# Nanobody design against a Streptomyces MbtH family NRPS accessory protein

Target sequence: MSEQTTEARYVVVINDEEQYSVWAAGRAVPAGWHTTGHEGTREECLEHIGRVWTDMRPRSLRQAMGDA

Starting nanobody: EVQLVESGGGLVQAGGSLRLSCVASGIEYGLLTMAWYRQPPGNERDWVATIIGKKTQYADSVKGRFTVSRDNAKNTLYLQMNSLEPEDTATYYCWDILGDIWGQGTLVTVSS

Folding the sequences together gives this model.
Amino acid sequence: MSEQTTEARYVVVINDEEQYSVWAAGRAVPAGWHTTGHEGTREECLEHIGRVWTDMRPRSLRQAMGDA
Amino acid sequence: EVQLVESGGGLVQAGGSLRLSCVASGIEYGLLTMAWYRQPPGNERDWVATIIGKKTQYADSVKGRFTVSRDNAKNTLYLQMNSLEPEDTATYYCWDILGDIWGQGTLVTVSS
């Protein structure tokens, strides 16, 4: 099964504030960020993020507001 | 080098509107995950909104009054601020979250 295309490949990354972004596959992830394991085209990664990142407030803010 | 430059701030009466711009340079990934923050005088910066792709979320204090949009061809992020209140007075910053790059800020003063 071929999942690769001629288009550039990206990975979904996450930081300690549970914020998401897209990063080029195969390159070292910036300090403070980690891969989530999801890989695809730019649009596939954006679709994934749109599905999983339901509360875009930084984690520290959510804890200060929601837990109080 | 990556740079973000905010503009569009100024003095406005309560009830008024302003549109802020954040122009990015040196970034080829098209403003993937960006945020607006604001720092009221003498206070810490507060989260205003985050955008990735076409998805946005706003702080409750600005929901319904502020709208984020972007023009990828111009590498520009916008903040449309309507129904401004004196408590909206702050220096407004855009932030490239992944690159950890902040702009210099643009001052908005809302008078009563």

Every structure and binding outcome here was computed rather than measured.

## CDR1, CDR2 and the target's Trp23 patch

Round 1 put tyrosine in place of the binder's Leu32 and valine in place of Thr50 (sequential numbering). My read on the prediction: probably a gain in affinity. Tyr32 kept the contact with target Val22 and reached Arg42, while Val50 offered target Met56 a wholly nonpolar neighbor. Either swap could have helped, and this design became the parent.

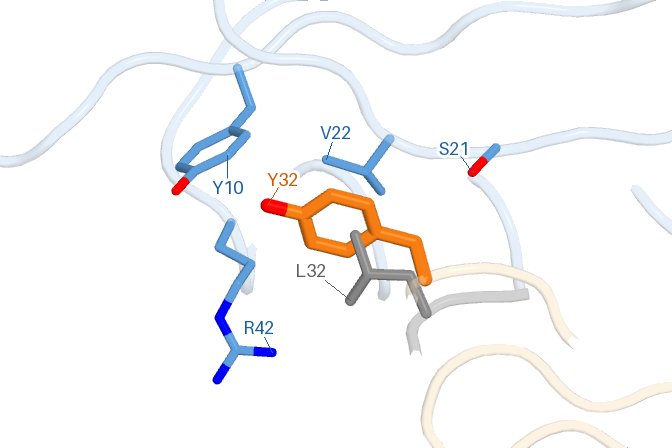
Tyrosine (orange) in place of Leu32 (gray), near target Val22 and Arg42 (blue). Throughout, dashed lines are the polar contacts of just the one model drawn; the text follows the consensus of the predictions, so the two can differ.

Round 2 tried proline in place of Gly53 and histidine in place of Leu98. I'd call the pair neutral for predicted binding, and the parent stayed. The pose shifted, and Pro53 settled against target Leu46. His98 kept target Trp23 but lost Ser21, Pro30 and Trp33, so gains and losses may have cancelled.

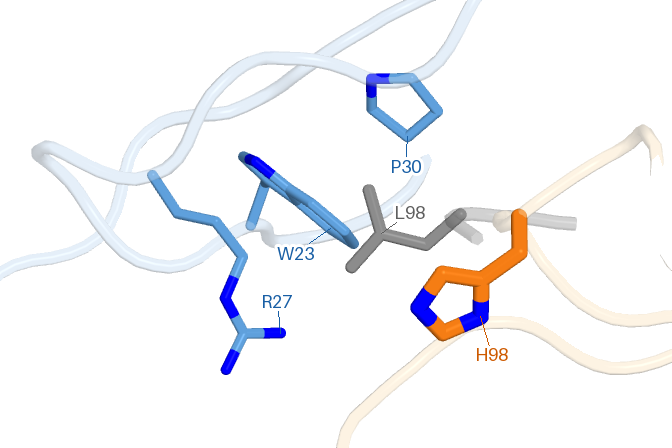
Histidine in place of Leu98, poses overlaid, near target Trp23 and Pro30.

Round 3 put tyrosine in place of Glu28 and glutamate in place of Lys55. The variant was a far worse predicted binder than the parent and could not be placed reliably. Glu28 had been peripheral, but Lys55 had lain against target Gly50 and Met56 and hydrogen-bonded to the Trp53 backbone. Glutamate's side chain cannot donate such a bond, a plausible cost.

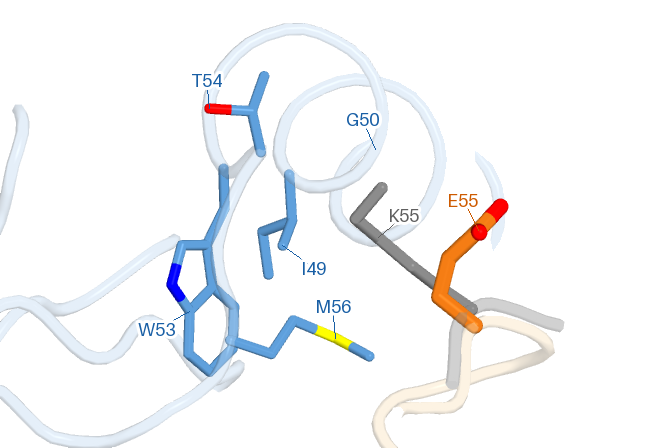
Glutamate in place of Lys55, near target Gly50, Trp53 and Met56.

Round 4 brought leucine in place of Val50 and phenylalanine in place of Leu98. These appeared to compromise modelled binding. Both kept their old partners, with Leu50 adding target Trp53 and Phe98 adding target Val13. However, the binder's Tyr29 and Tyr32 lost target Trp23 and Arg42, respectively, suggesting that the extra bulk unsettled CDR1.

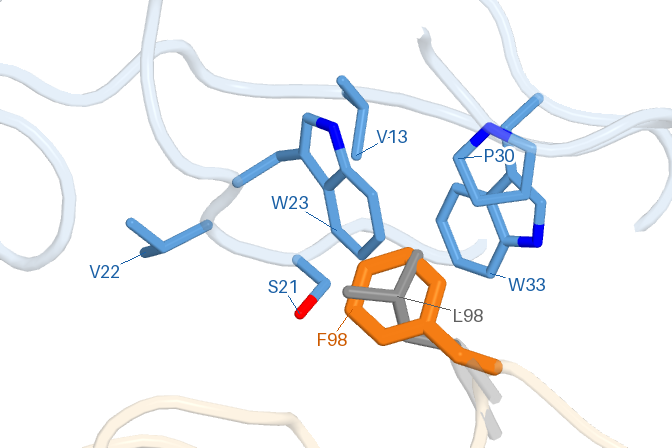
Phenylalanine in place of Leu98, near target Val13, Trp23 and Trp33.

Round 5 put asparagine in place of both Lys55 and Leu98, and leucine in place of Ile97. The variant was predicted to bind worse. Asn98 hydrogen-bonded to target Ser21 and the Val22 backbone but left Pro30 and Trp33. Asn55 lost the bond to target Trp53, while Leu97 kept the same partners. The new hydrogen bonds apparently did not repay the losses.

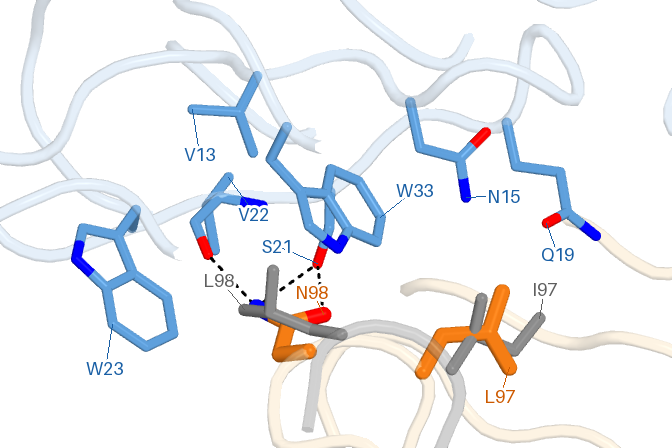
Asparagine in place of Leu98 and leucine in place of Ile97, near target Ser21 and Trp33.

## The surfaces around the target's Trp53 and Trp33

Round 6 tried aspartate in place of Ile52 and phenylalanine in place of Ile97. The computed effect was strongly unfavorable, with no dependable pose. Ile52 had nestled among target Ser21, Leu46, Ile49 and Trp53, a mostly oily site where burying a charge is probably costly. Phe97 may also have crowded target Gln19 and Trp33.

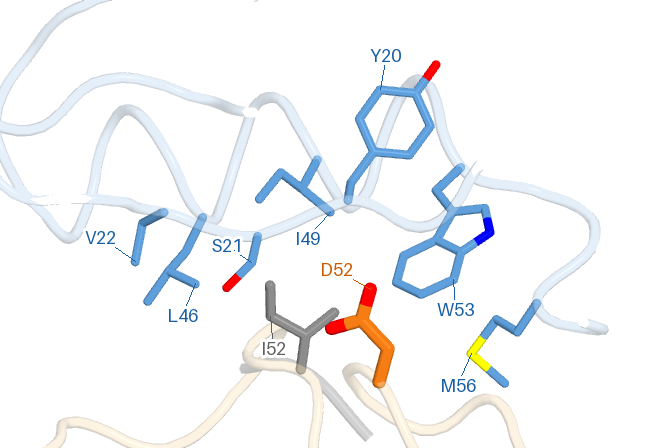
Aspartate in place of Ile52, near target Leu46, Ile49 and Trp53.

Round 7 put asparagine in place of Glu28 and arginine in place of Ile97. My read: probably a large loss in predicted affinity. The binding geometry was left uncertain. Glu28 had only grazed target Arg27, so suspicion fell on the long, charged arginine, where isoleucine had met target Gln19 and Trp33.

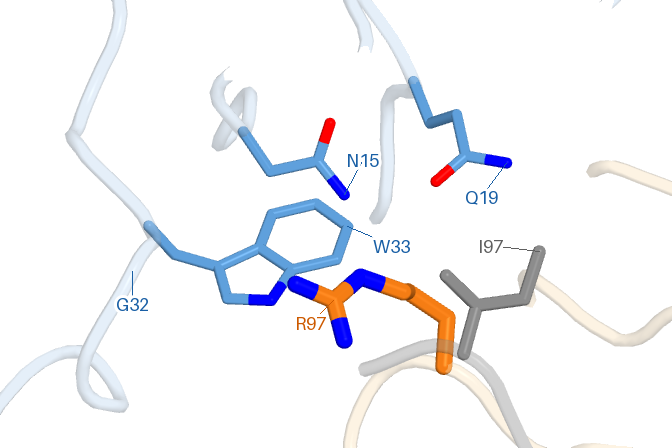
Arginine in place of Ile97, overlaid on the parent's pose, near target Gln19 and Trp33.

Round 8 combined threonine in place of Tyr29, methionine in place of Gln57 and tryptophan in place of Leu98. I'd call this a heavy loser for predicted binding. No trustworthy pose emerged. Methionine could not reproduce glutamine's hydrogen bonds to target Asp55 and the Met56 backbone, and the other swaps may have disrupted packing around target Trp23.

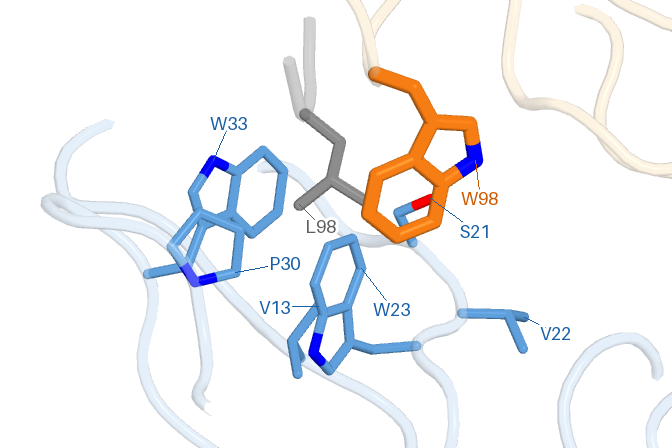
Tryptophan in place of Leu98, near target Trp23, Pro30 and Trp33.

Round 9 put phenylalanine in place of Ile52 and isoleucine in place of Thr56. The variant was modelled as a worse binder than the parent. Phe52 traded target Ser21 for Gly50, and the binder's Leu98 slipped off target Pro30, perhaps because the ring altered the fit. Ile56, like threonine, only brushed target Met56.

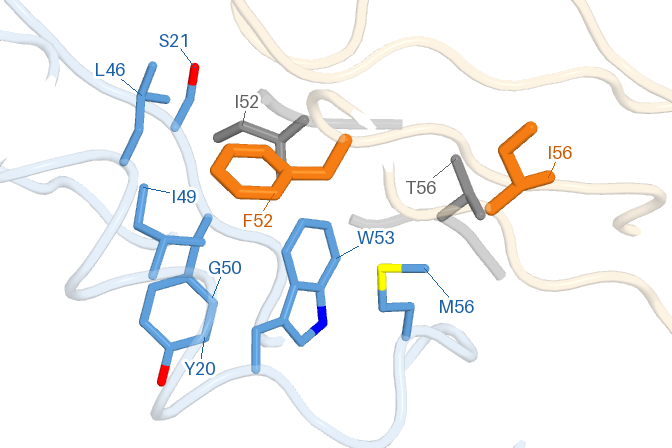
Phenylalanine in place of Ile52 and isoleucine in place of Thr56, near target Trp53 and Met56.

## The target's Val22 strand and its neighbors

Round 10 brought tryptophan in place of Tyr32, alanine in place of Ile97 and valine in place of Leu98. These appeared to boost computed binding, and all entered the parent. Trp32 spread across target Tyr10 and Leu46 as well as Val22 and Arg42. Ala97 gave up target Gln19 and Val98 gave up target Ser21, but the binder's Trp95 and Thr33 backbone, respectively, engaged them. The broader ring and trimmer CDR3 may both have contributed.

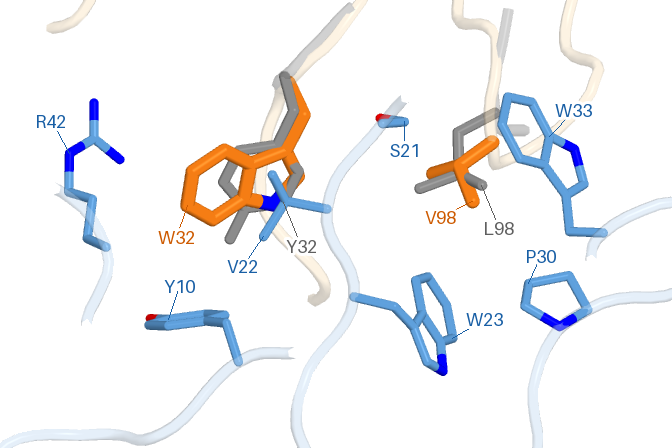
Valine in place of Leu98 and tryptophan in place of Tyr32, near target Tyr10, Val22 and Trp23.

Round 11 tried histidine in place of Val50 and isoleucine in place of Val98. The variant was expected to bind far worse. His50 added target Trp53, while Ile98 exchanged target Pro30 for Ser21. These modest changes did not explain so large a drop, though burying a polar ring beside target Met56 may have hurt.

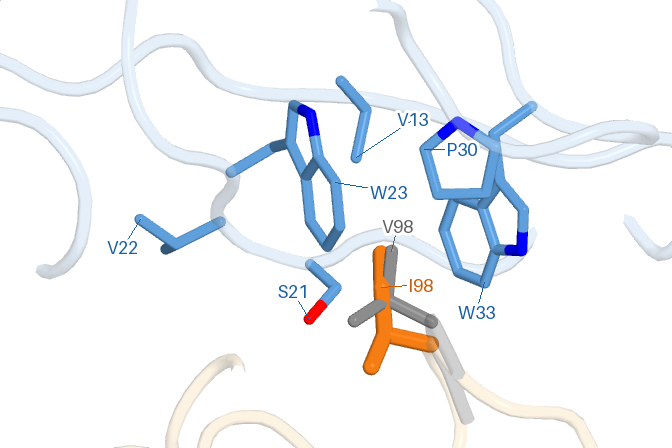
Isoleucine in place of Val98, near target Ser21, Trp23 and Pro30.

Round 12 put glutamine in place of Trp32, leucine in place of Val50 and isoleucine in place of Thr56. The prediction was sharply unfavorable. Gln32 surrendered the ring's packing against target Tyr10, Val22, Arg42 and Leu46, which the binder's Leu31 only partly took over. Leu50 again reached target Trp53 and may have shared the blame.

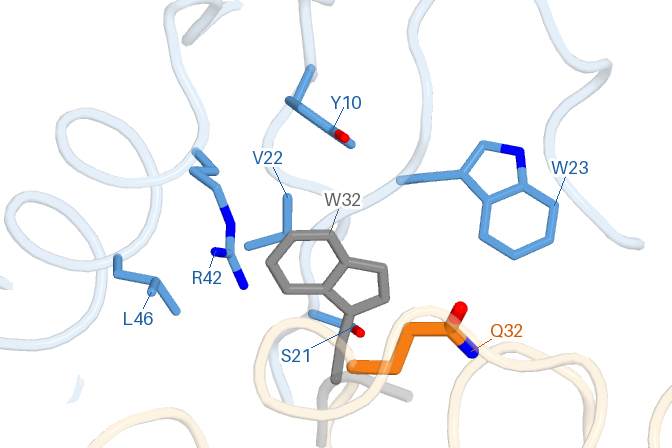
Glutamine in place of Trp32, near target Tyr10, Val22 and Arg42.

## Around the target's Ser21 and Pro30

Round 13 tried threonine in place of Ala97 and proline in place of Val98. My read: probably a gain in modelled affinity, and this became the parent. Thr97 kept target Trp33 and hydrogen-bonded to Ser21. Pro98 retained target Trp23, Pro30 and Trp33, added Val13 and Ser21, and hydrogen-bonded through its own backbone to Trp33. Proline's rigid ring may also have steadied the loop.

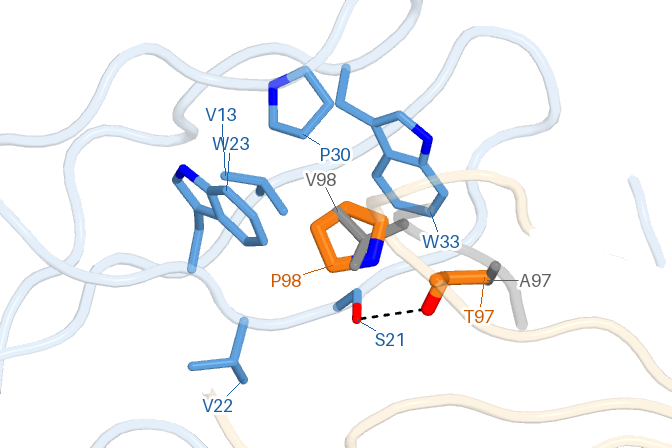
Proline in place of Val98 and threonine in place of Ala97, near target Ser21 and Trp33.

Round 14 combined phenylalanine in place of Val50, histidine in place of Thr97 and threonine in place of Pro98. I'd call it a major loser for computed binding. Without a credible pose, the cause was uncertain: the new rings may have been too bulky, and proline's fit against target Trp23 and Trp33 was probably missed.

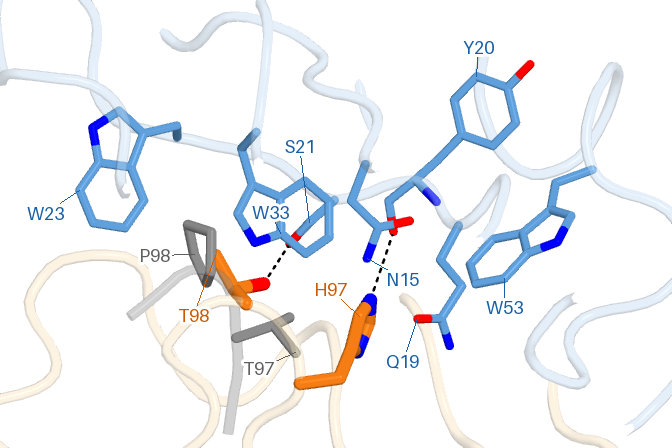
Threonine in place of Pro98 and histidine in place of Thr97, near target Ser21 and Trp33.

Round 15 put isoleucine in place of both Thr33 and Gly99, and leucine in place of Asp100. This was a far poorer predicted binder than the parent, with no settled placement. Gly99 and Asp100 had made little or no contact, whereas Thr33 had hydrogen-bonded to the target's Tyr20 backbone. Losing its hydroxyl was a plausible cause.

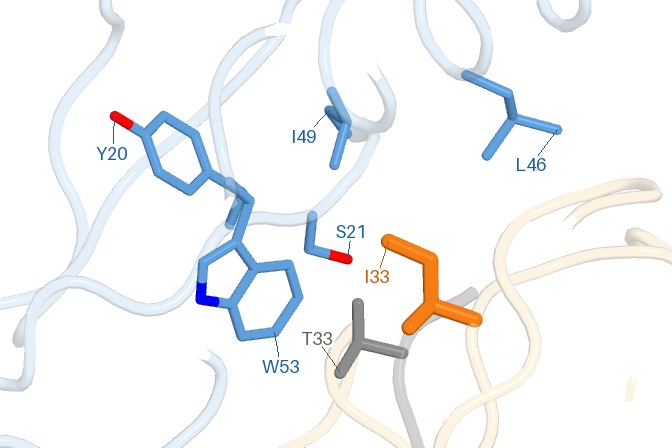
Isoleucine in place of Thr33, near target Tyr20, Ser21 and Trp53.

Round 16 tried glycine in place of Thr33 and alanine in place of Val50. These appeared to compromise predicted binding severely. Gly33 made no lasting contact, Ala50 scarcely reached target Met56, and the binder's Trp32 lost target Tyr10, Val22 and Leu46. The trimmed side chains may have been supporting that neighboring patch.

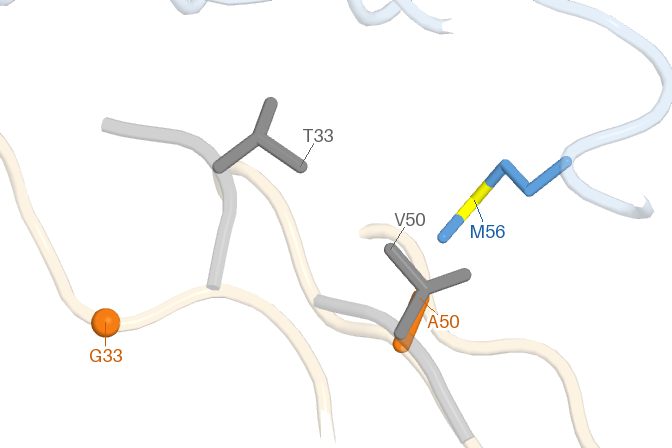
Glycine in place of Thr33 and alanine in place of Val50, poses overlaid, near target Met56.

Round 17 put serine in place of Pro98 and methionine in place of both Gly99 and Asp100. The variant was computed to bind far worse. Ser98 merely skimmed target Trp23, and Met99 found no stable partner. Met100 reached target Pro30 and Trp33, but apparently could not make up for proline's packing and backbone bond.

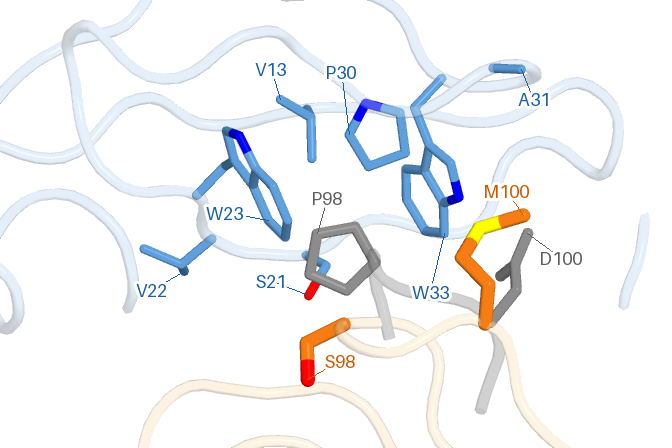
Serine in place of Pro98 and methionine in place of Asp100, near target Pro30 and Trp33.

## The whole interface

The best design came from round 13 and was predicted to bind far better than the start. It carried Trp32, Val50, Thr97 and Pro98, and its interface was modelled with confidence.

Final nanobody: EVQLVESGGGLVQAGGSLRLSCVASGIEYGLWTMAWYRQPPGNERDWVAVIIGKKTQYADSVKGRFTVSRDNAKNTLYLQMNSLEPEDTATYYCWDTPGDIWGQGTLVTVSS

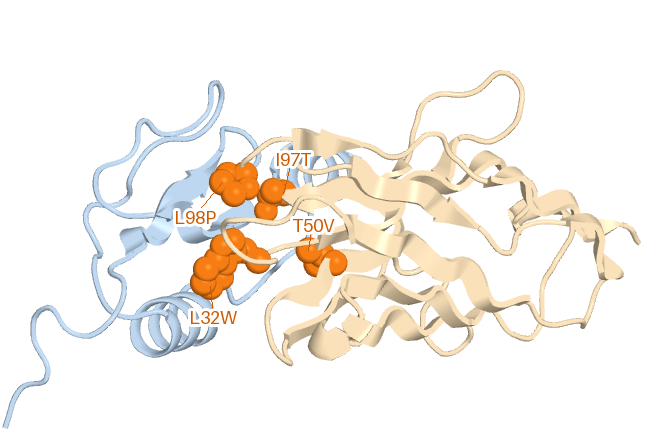
The final complex, with the target pale blue, the binder pale orange and the changed side chains as orange spheres.

The predictions favored a broad aromatic at binder position 32, covering target Tyr10, Val22, Arg42 and Leu46. In CDR2, they favored branched nonpolar side chains: Val50 against target Met56, and Ile52 against target Leu46, Ile49 and Trp53. In CDR3, they favored compact ones: Thr97 bonding to target Ser21, and Pro98 fitting among target Trp23, Pro30 and Trp33.

They also favored keeping the hydrogen bonds of the binder's Thr33, Lys55 and Gln57. Its Tyr37, Trp47 and Trp95 contacted the target too, but were never varied. The swaps to avoid, all judged in combinations, were extra bulk at 50, 52 or 97, acids at 52 or 55, a large aromatic or small polar residue at 98, and loss of the ring at 32.